# An antibody Fv against a nuclear transport factor 2 family protein

The starting design was an antibody Fv set against a nuclear transport factor 2 family protein from Capnocytophaga.

Target: MKELLVTYYKGFAQKANWEQTLDEDFVFIMNDGEPLLGKQAYVKMCRNFCKNYQTMRVNQTIIEGDNAFVLGNYDWILPDGSTQSGNVAEIWKAENGLLKELKIYFHQ

Starting design: VH: EVQLQQSGAELVRPGASVKLSCTASGFDDDLYYAHWVKQRPEQGLEWIGRIWMFSKSTRYAPKFQDKATITADTSSNTAYLQLSSLTSEDTAVYYCTRGEFPFEFQFRYWGQGTTLTVSS VL: DIQMTQTTSSLSASLGDRVTISCRASQDISKNLNWYQQKPDGTVKLLIYYTSKLASGVPSRFSGSGSGTDYSLTISNLEQEDIATYFCQQYGSDPVTFGGGTKVEIK

Modelled complex:
């Protein structure tokens, strides 16, 4: 788990090699909403997300086995060019050496 | 600058269906949510539902689940509101509004409103 | 559904006055509350999000406060362009709901 997340976040910041950490059947869930199914859908969403995304700062990480909890905050650039910030909680699951699921919760 | 342009006023008979449109311009992605809001003078503002333009997934207020259908054409940045089995209770101004992912329910951009009149 | 109540449907005030608009939720919404301004021509604008955060381009004379079930919008120095109807909106529980609105007029 730790090695996967380090590769993911480092690759995400560098816009390279983060996608290979993801299982083909990756599941993304936001705010307990309807899941977005599949690695390719998630990758497409993240590439659009990076256009508006300014920074993420990881404040705390807790890892137990194949599960991880990450606290951080984000700056988001809105269409009018202004920045809105928020706190985020991420719950990761790994399976067979790959990231399998992300549940994400955005707070103001 | 994000702008939302809504289709023109509609005059329809009871029992018919109508399809209203809302076209977004001024920002080039599909991570936003297109929402529809009904306004009547004595009833205030009512959230109808929304579509996430990225996945086309929809959510509706329970009151509108059997009345409204929200669809989208992402190639034209257009969301649609279809209202079925129209009655006089459907006479209202209908707004489209846009929330940016991840801030789904911050209605930052509003269309000009479309007046629907249901008259026998 | 969470009912949002704005008990004052209209109010009149003089230019330069401090105006406060109240909004009450039927249950705790944990500060998940926004404020909107609707001008007489029908144009709508987000003023305040998450109880107290000012939207971009909104004058600093607008402020919001509250917690639990009780929330307010304050205009510290009423100006002519502030003639509008003001709506609160909760997003603490599905479906999102709006207050009935408070119309502000100049004496």
């Amino acid at each position: 788990m730790k090695e996967l997340l380090v590769t993911y976040y480092k690759g995400f910041a560098q816009k390279a090699n983060w996608e290979q950490t993801l299982d083909e059947d990756f599941v993304f869930i936001m705010n307990d909403g309807e899941p977005l199914l599949g690695k390719q859908a998630y990758v497409k969403m993240c590439r659009n997300f990076c256009k508006n995304y300014q920074t993420m700062r990881v404040n705390q990480t807790i890892i137990e086995g194949d599960n991880a909890f990450v606290l951080g905050n984000y700056d988001w650039i809105l269409p009018d060019g202004s920045t809105q910030s928020g706190n985020v909680a991420e719950i990761w699951k790994a399976e067979n050496g790959l990231l399998k699921e992300l549940k994400i919760y955005f707070h103001q | 600058e994000v702008q939302l342009q809504q289709s023109g006023a509609e005059l329809v008979r009871p029992g018919a269906s109508v399809k209203l449109s809302c076209t977004a311009s001024g920002f080039d992605d599909d991570l936003y949510y297109a929402h529809w809001v009904k306004q009547r003078p004595e009833q205030g503002l009512e959230w109808i539902g929304r579509i996430w333009m990225f996945s086309k997934s929809t959510r509706y207020a329970p009151k509108f689940q059997d009345k409204a259908t929200i669809t989208a054409d992402t190639s034209s940045n257009t969301a649609y509101l279809q209202l079925s089995s129209l009655t006089s209770e459907d006479t209202a101004v209908y707004y489209c509004t846009r929330g940016e992912f991840p801030f789904e329910f911050q209605f930052r951009y509003w269309g000009q409103g479309t007046t629907l009149t249901v008259s026998s | 559904d969470i009912q949002m109540t704005q008990t004052t449907s209209s109010l009149s005030a003089s230019l330069g006055d401090r105006v406060t608009i109240s909004c009450r939720a039927s249950q705790d919404i944990s500060k998940n509350l926004n404020w909107y301004q609707q001008k007489p021509d029908g144009t709508v604008k987000l003023l305040i999000y998450y109880t107290s955060k000012l939207a971009s381009g909104v004058p600093s004379r607008f402020s919001g406060s509250g917690s639990g079930t009780d929330y307010s919008l304050t205009i510290s120095n009423l100006e002519q362009e502030d003639i509008a109807t003001y709506f609160c909106q909760q997003y603490g529980s599905d479906p999102v709901t709006f207050g009935g609105g408070t119309k502000v007029e100049i004496k």

Residues are numbered sequentially along each chain, not by an antibody scheme. H: and L: mark the heavy and light chains, and residues without a prefix belong to the target. All structures and binding changes here were computed, not measured.

The heavy chain made most of the contacts. CDR-H1 and CDR-H2 lay along the target's helical stretch from K44 to N52. CDR-H3 packed against M30, F49, W76, L78 and F106 and hydrogen-bonded to Q84, while the light chain touched Q84 and Q108.

## Trial 1: H:S55N and H:R108H

H:S55 grazed L36, while H:R108 packed on L78 and hydrogen-bonded to Q84. The variant was predicted to perform worse than the starting design. Asparagine still only grazed L36. Histidine kept the bond but left L78, as did H:F103, suggesting that covering this leucine was useful.

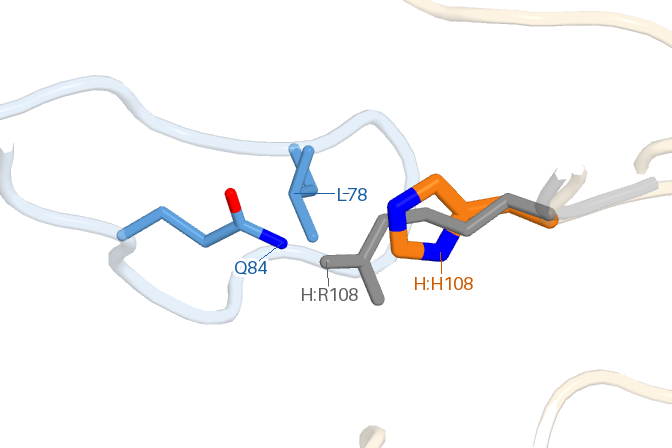
H:R108H beside L78 and Q84, with the old side chain gray, the new one orange and target residues blue. Each close-up shows one of several predicted models, with close polar atoms joined by dashes; a bond that most other predictions lack is treated as absent in the text.

## Trial 2: H:Y109N and L:Y50H

H:Y109 brushed P79 and D80, and L:Y50 packed on Q108. The mutations left predicted affinity about unchanged. Asparagine lost touch with the target and histidine only skimmed Q108, but new contacts, including a hydrogen bond from H:E100 to W76, may have compensated.

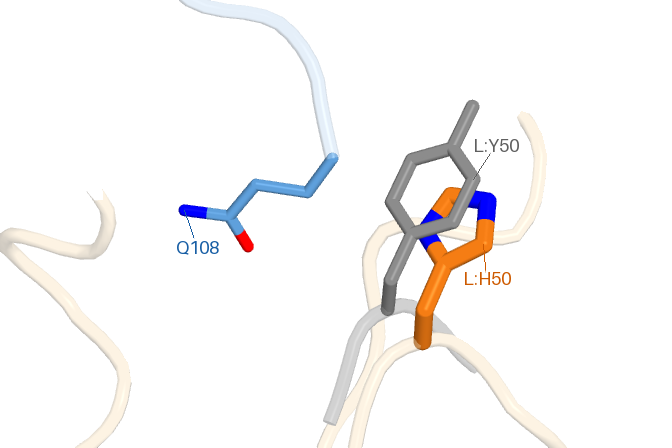
L:Y50H beside Q108.

## Trial 3: H:L31F and H:P102L

H:L31 rested on N48 and F49, and H:P102 on W76 and F106. The computed effect was neutral. Phenylalanine added M45 and W76, and leucine added F49, Y53 and Y74. This extra packing was perhaps offset by losses nearby, including the bond from H:D30 to N48.

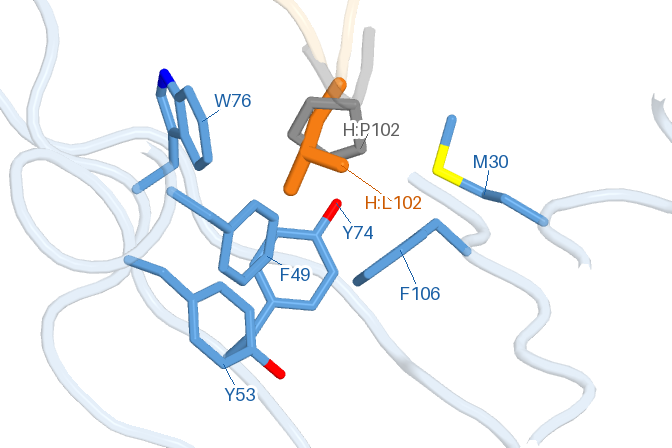
H:P102L among M30, F49, Y53, Y74, W76 and F106.

## Trial 4: H:D29T and H:E100A

H:D29 hydrogen-bonded to N52, and H:E100 lay against L78 and P79. The result was a predicted loss of affinity. Threonine gave up the bond and alanine scarcely reached L78, so either side chain may have been too short.

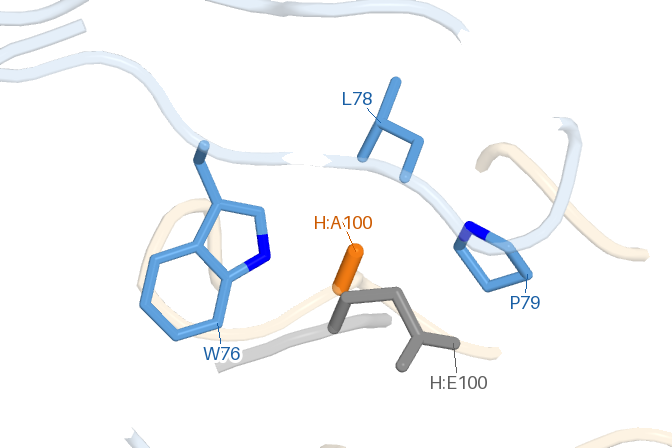
H:E100A near W76, L78 and P79.

## Trial 5: H:F54I and H:Q106H

H:F54 covered L36, K44 and M45, and H:Q106 hydrogen-bonded to Q84. The variant was expected to bind about as tightly as the starting design. Isoleucine covered the same patch and histidine bonded to Q108 instead, apparently an even exchange.

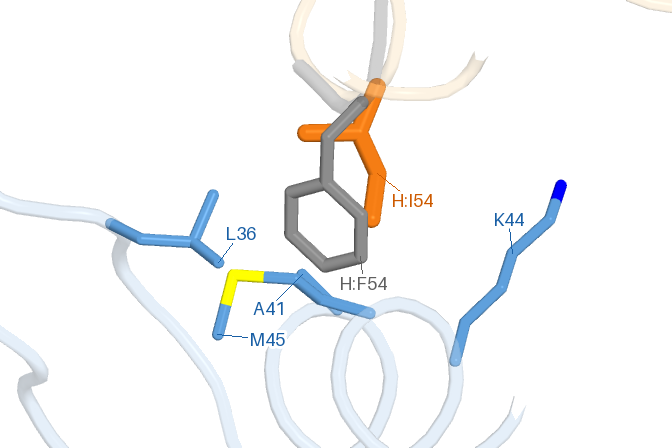
H:F54I near L36, A41, K44 and M45, with the old binder laid onto the new pose.

## Trial 6: H:L31D and H:F101M

H:L31 packed on N48 and F49, and H:F101 on M30, F49 and W76. In the model, this looked like a better binder, and it became the best design so far. Aspartate hydrogen-bonded to the backbone of F49, and methionine traded W76 for M45. H:Y33 gained M30, and H:W52 gained F28 and M30. A flexible methionine may have let these rings settle closer, though neither mutation was tried alone.

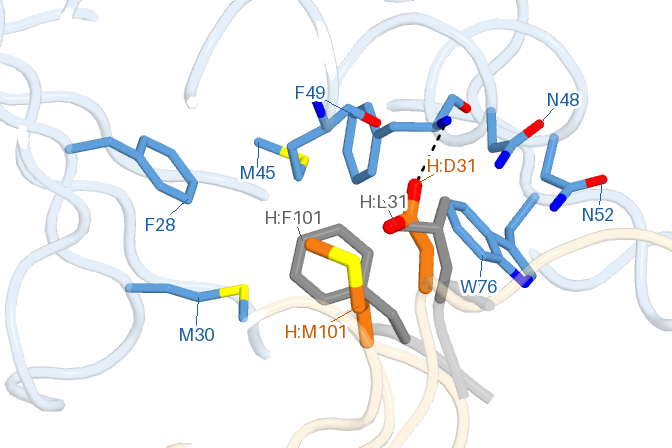
H:F101M and H:L31D among F28, M30, M45, N48, F49, N52 and W76.

## Trial 7: H:D31Y and H:Y33R

H:D31 packed along the helix and bonded to the F49 backbone, while H:Y33 rested on M30. The variant was predicted to perform far worse than the best design so far. Tyrosine lost the bond, and both the arginine and H:W52 failed to pack on M30. Losing a polar anchor together with hydrophobic cover probably explained the drop.

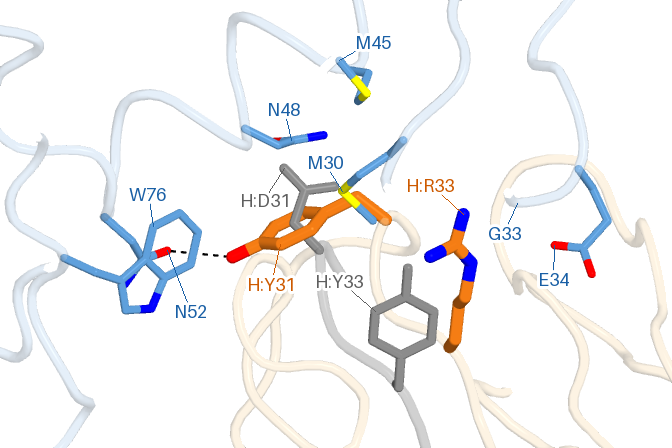
H:D31Y and H:Y33R near M30, G33, E34, M45, N48, N52 and W76.

## Trial 8: H:E100I and H:Y109V

H:E100 hydrogen-bonded to W76 and packed on W76, L78 and P79, and H:Y109 also lay on P79. The mutations sharply decreased predicted affinity. Isoleucine retained only the W76 packing, valine made no lasting contact, and H:V2 also left P79. Uncovering that proline was a plausible cause.

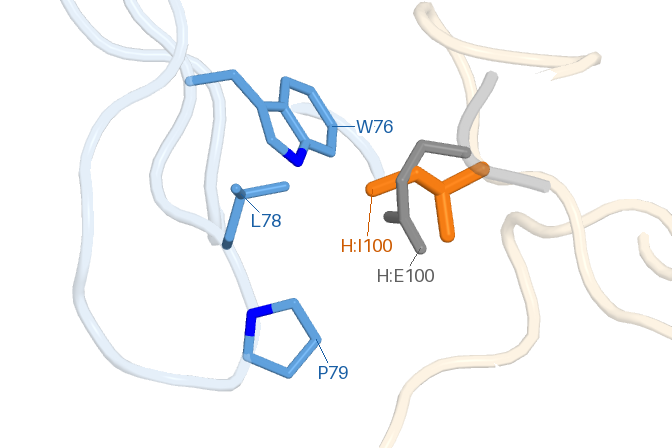
H:E100I near W76, L78 and P79.

## Trial 9: H:D29N and H:E104R

H:D29 now packed on N48, and H:E104 grazed N31. The computed effect was positive, and this variant became the best design so far. Asparagine hydrogen-bonded to N52 and the N48 backbone, and arginine packed on N31. H:D31 shifted its bond to N48, and the H:D28 backbone bonded to K51. Unlike aspartate, asparagine can donate hydrogen bonds, which may have suited this helix, although the arginine could also have contributed.

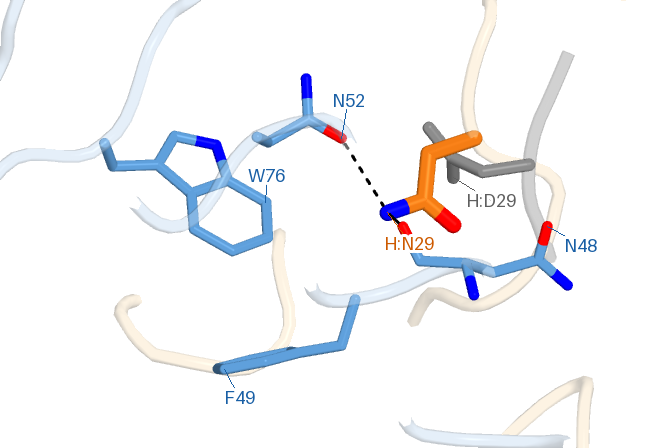
H:D29N near N48, F49, N52 and W76.

## Trial 10: H:F54V and L:Y50A

H:F54 covered L36, K44 and M45, and L:Y50 packed on H107 and Q108. A large predicted loss of affinity followed. Valine merely brushed L36, and alanine Q108. Isoleucine and histidine had been tolerated at these respective positions, so the smaller residues probably fell short of the surface.

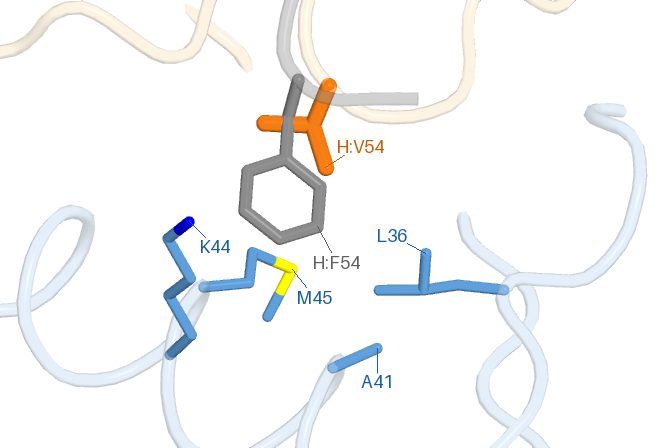
H:F54V near L36, A41, K44 and M45.

## Trial 11: H:N29L and H:M101W

H:N29 bonded to N48 and N52, and H:M101 packed on M30, M45 and F49. The variant was expected to bind much less tightly than the best design so far. Leucine had no stable contact, while tryptophan added F28, W76 and F106. Either the wider packing could not replace the hydrogen bonds, or the large ring itself fitted poorly.

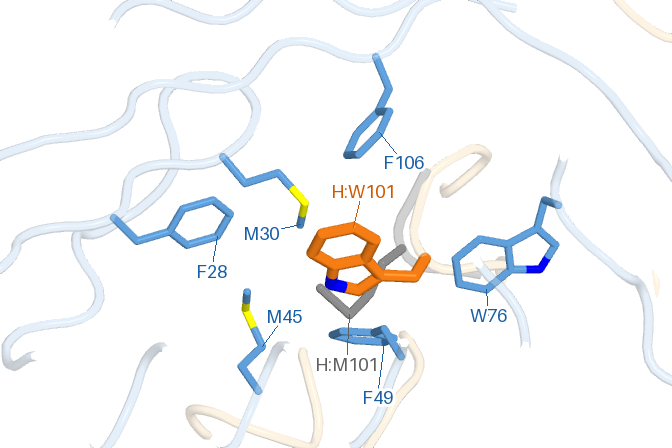
H:M101W among F28, M30, M45, F49, W76 and F106.

## Trial 12: H:Y33P and H:S55I

H:Y33 rested on M30, and H:S55 made no lasting contact. In the model, this looked like a much worse binder. Isoleucine reached L36 and M45, but H:W52 left M45 and proline lost M30. As with arginine at H:33, removing the ring may have been costly, and proline could also have strained the loop.

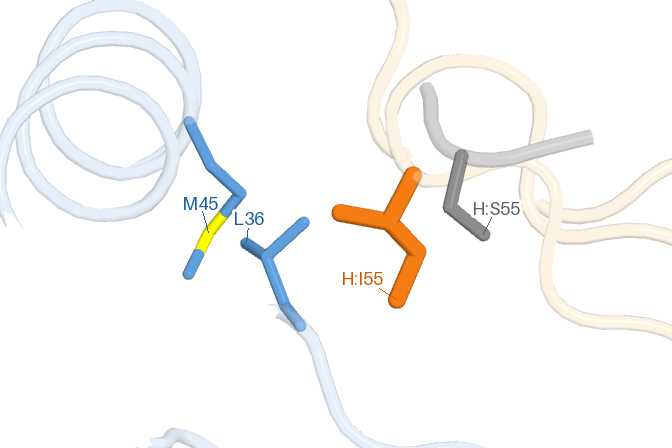
H:S55I beside L36 and M45.

## Trial 13: H:D31A and H:S55E

H:D31 packed on N48 and hydrogen-bonded to it, while H:S55 stood clear. The variant was predicted to perform worse than the best design so far. Glutamate reached L36, but alanine only grazed N48 and W76, and H:N29 lost its backbone bond. H:D30 picked up N48, apparently without making up the difference.

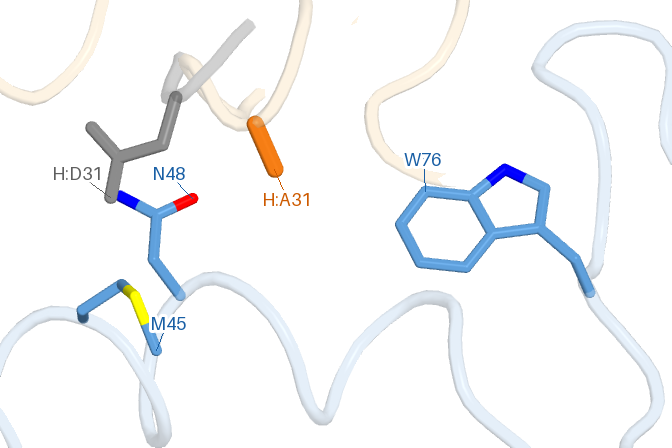
H:D31A near M45, N48 and W76.

## Trial 14: H:E100Y and L:N32T

H:E100 packed on W76, and L:N32 skimmed H107. The mutations decreased predicted affinity. Threonine lost contact, while tyrosine spread over W76, L78 and P79. H:F27 and H:Y109 both left P79, so the new ring may have displaced existing packing.

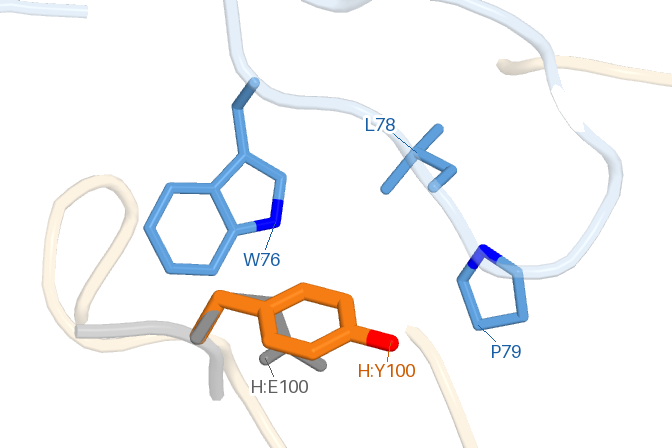
H:E100Y against W76, L78 and P79.

## Trial 15: H:F27I and H:F103T

H:F27 lay on P79, and H:F103 on Y74, W76, Q84 and Q108. The computed effect was strongly negative. Both replacements barely reached the target, and H:N29 lost its packing and backbone bond at N48. Small branched side chains probably could not replace the broad aromatic faces.

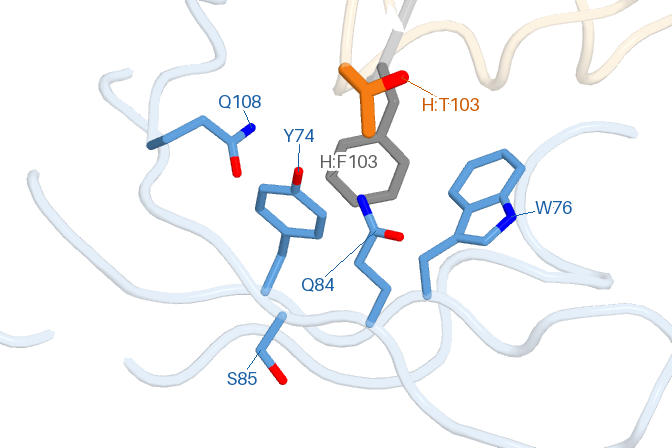
H:F103T near Y74, W76, Q84, S85 and Q108.

## Trial 16: H:F54W and H:P102I

H:F54 covered L36, K44 and M45, and H:P102 packed on Y74, W76 and F106. The outcome was a large predicted loss of affinity. Isoleucine added F49, and tryptophan moved from L36 toward N48, where H:N29 and H:D31 lost hydrogen bonds. Since leucine had been tolerated at H:102, crowding by tryptophan was plausible, though isoleucine's branching could also have distorted CDR-H3.

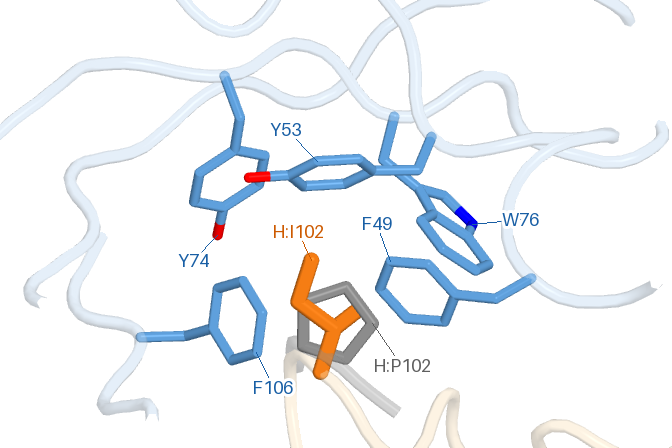
H:P102I among F49, Y53, Y74, W76 and F106.

## Trial 17: H:N29T and H:E100P

H:N29 bonded to N48 and N52, and H:E100 packed on W76. The variant was expected to bind less tightly than the best design so far. Proline kept W76, but threonine lost contact and H:Y33 left M30. As in earlier trials, giving up the hydrogen bonds at H:29 was a likely cost.

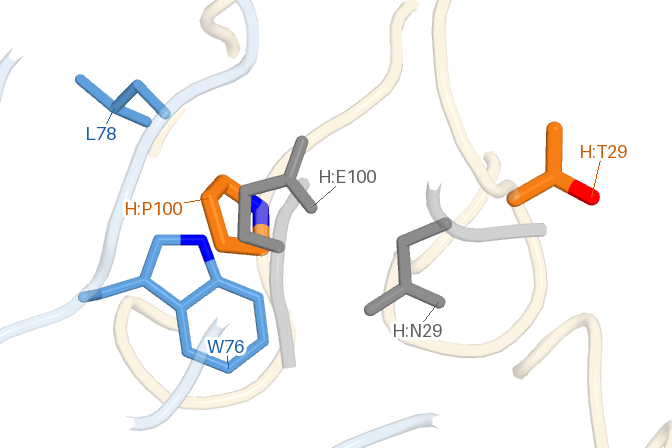
H:N29T and H:E100P with W76 and L78, the old binder laid onto the new pose.

## The final design

The best design overall came from trial 9 and carried H:D29N, H:L31D, H:F101M and H:E104R. It was predicted to bind far better than the start, with a confidently modelled interface.

Final design: VH: EVQLQQSGAELVRPGASVKLSCTASGFDNDDYYAHWVKQRPEQGLEWIGRIWMFSKSTRYAPKFQDKATITADTSSNTAYLQLSSLTSEDTAVYYCTRGEMPFRFQFRYWGQGTTLTVSS VL: DIQMTQTTSSLSASLGDRVTISCRASQDISKNLNWYQQKPDGTVKLLIYYTSKLASGVPSRFSGSGSGTDYSLTISNLEQEDIATYFCQQYGSDPVTFGGGTKVEIK

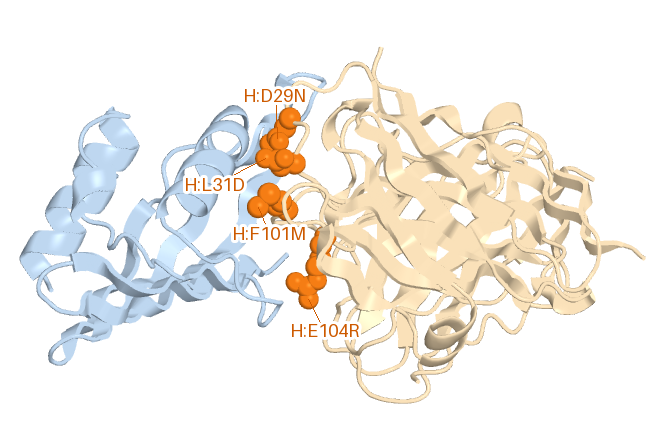
The whole final complex, with the target pale blue, the binder pale orange and side chains that differ from the start as orange spheres.

## What this target wants

Because mutations came in pairs, preferences at single positions remain inferences. Along N48 to N52, the predictions favored compact hydrogen-bonding side chains: asparagine at H:29 and aspartate at H:31. Over F28, M30, M45 and F49, they favored methionine at H:101, supported by aromatic H:Y33 and H:W52. The patch at L36, K44 and M45 suited phenylalanine or isoleucine at H:54.

On the strands around W76, the favored design kept H:E100, H:P102 and aromatic H:F103, with long H:R108 spanning L78 and Q84. At the edges, it had rings at H:27 and H:109 on P79, L:Y50 on H107 and Q108, and H:R104 on N31.

The predictions argued against shrinking these rings to small side chains, replacing H:E100, or putting threonine or leucine at H:29. Added bulk also fared poorly, as in variants with tryptophan at H:54 or H:101, where hydrogen bonds to the helix were lost.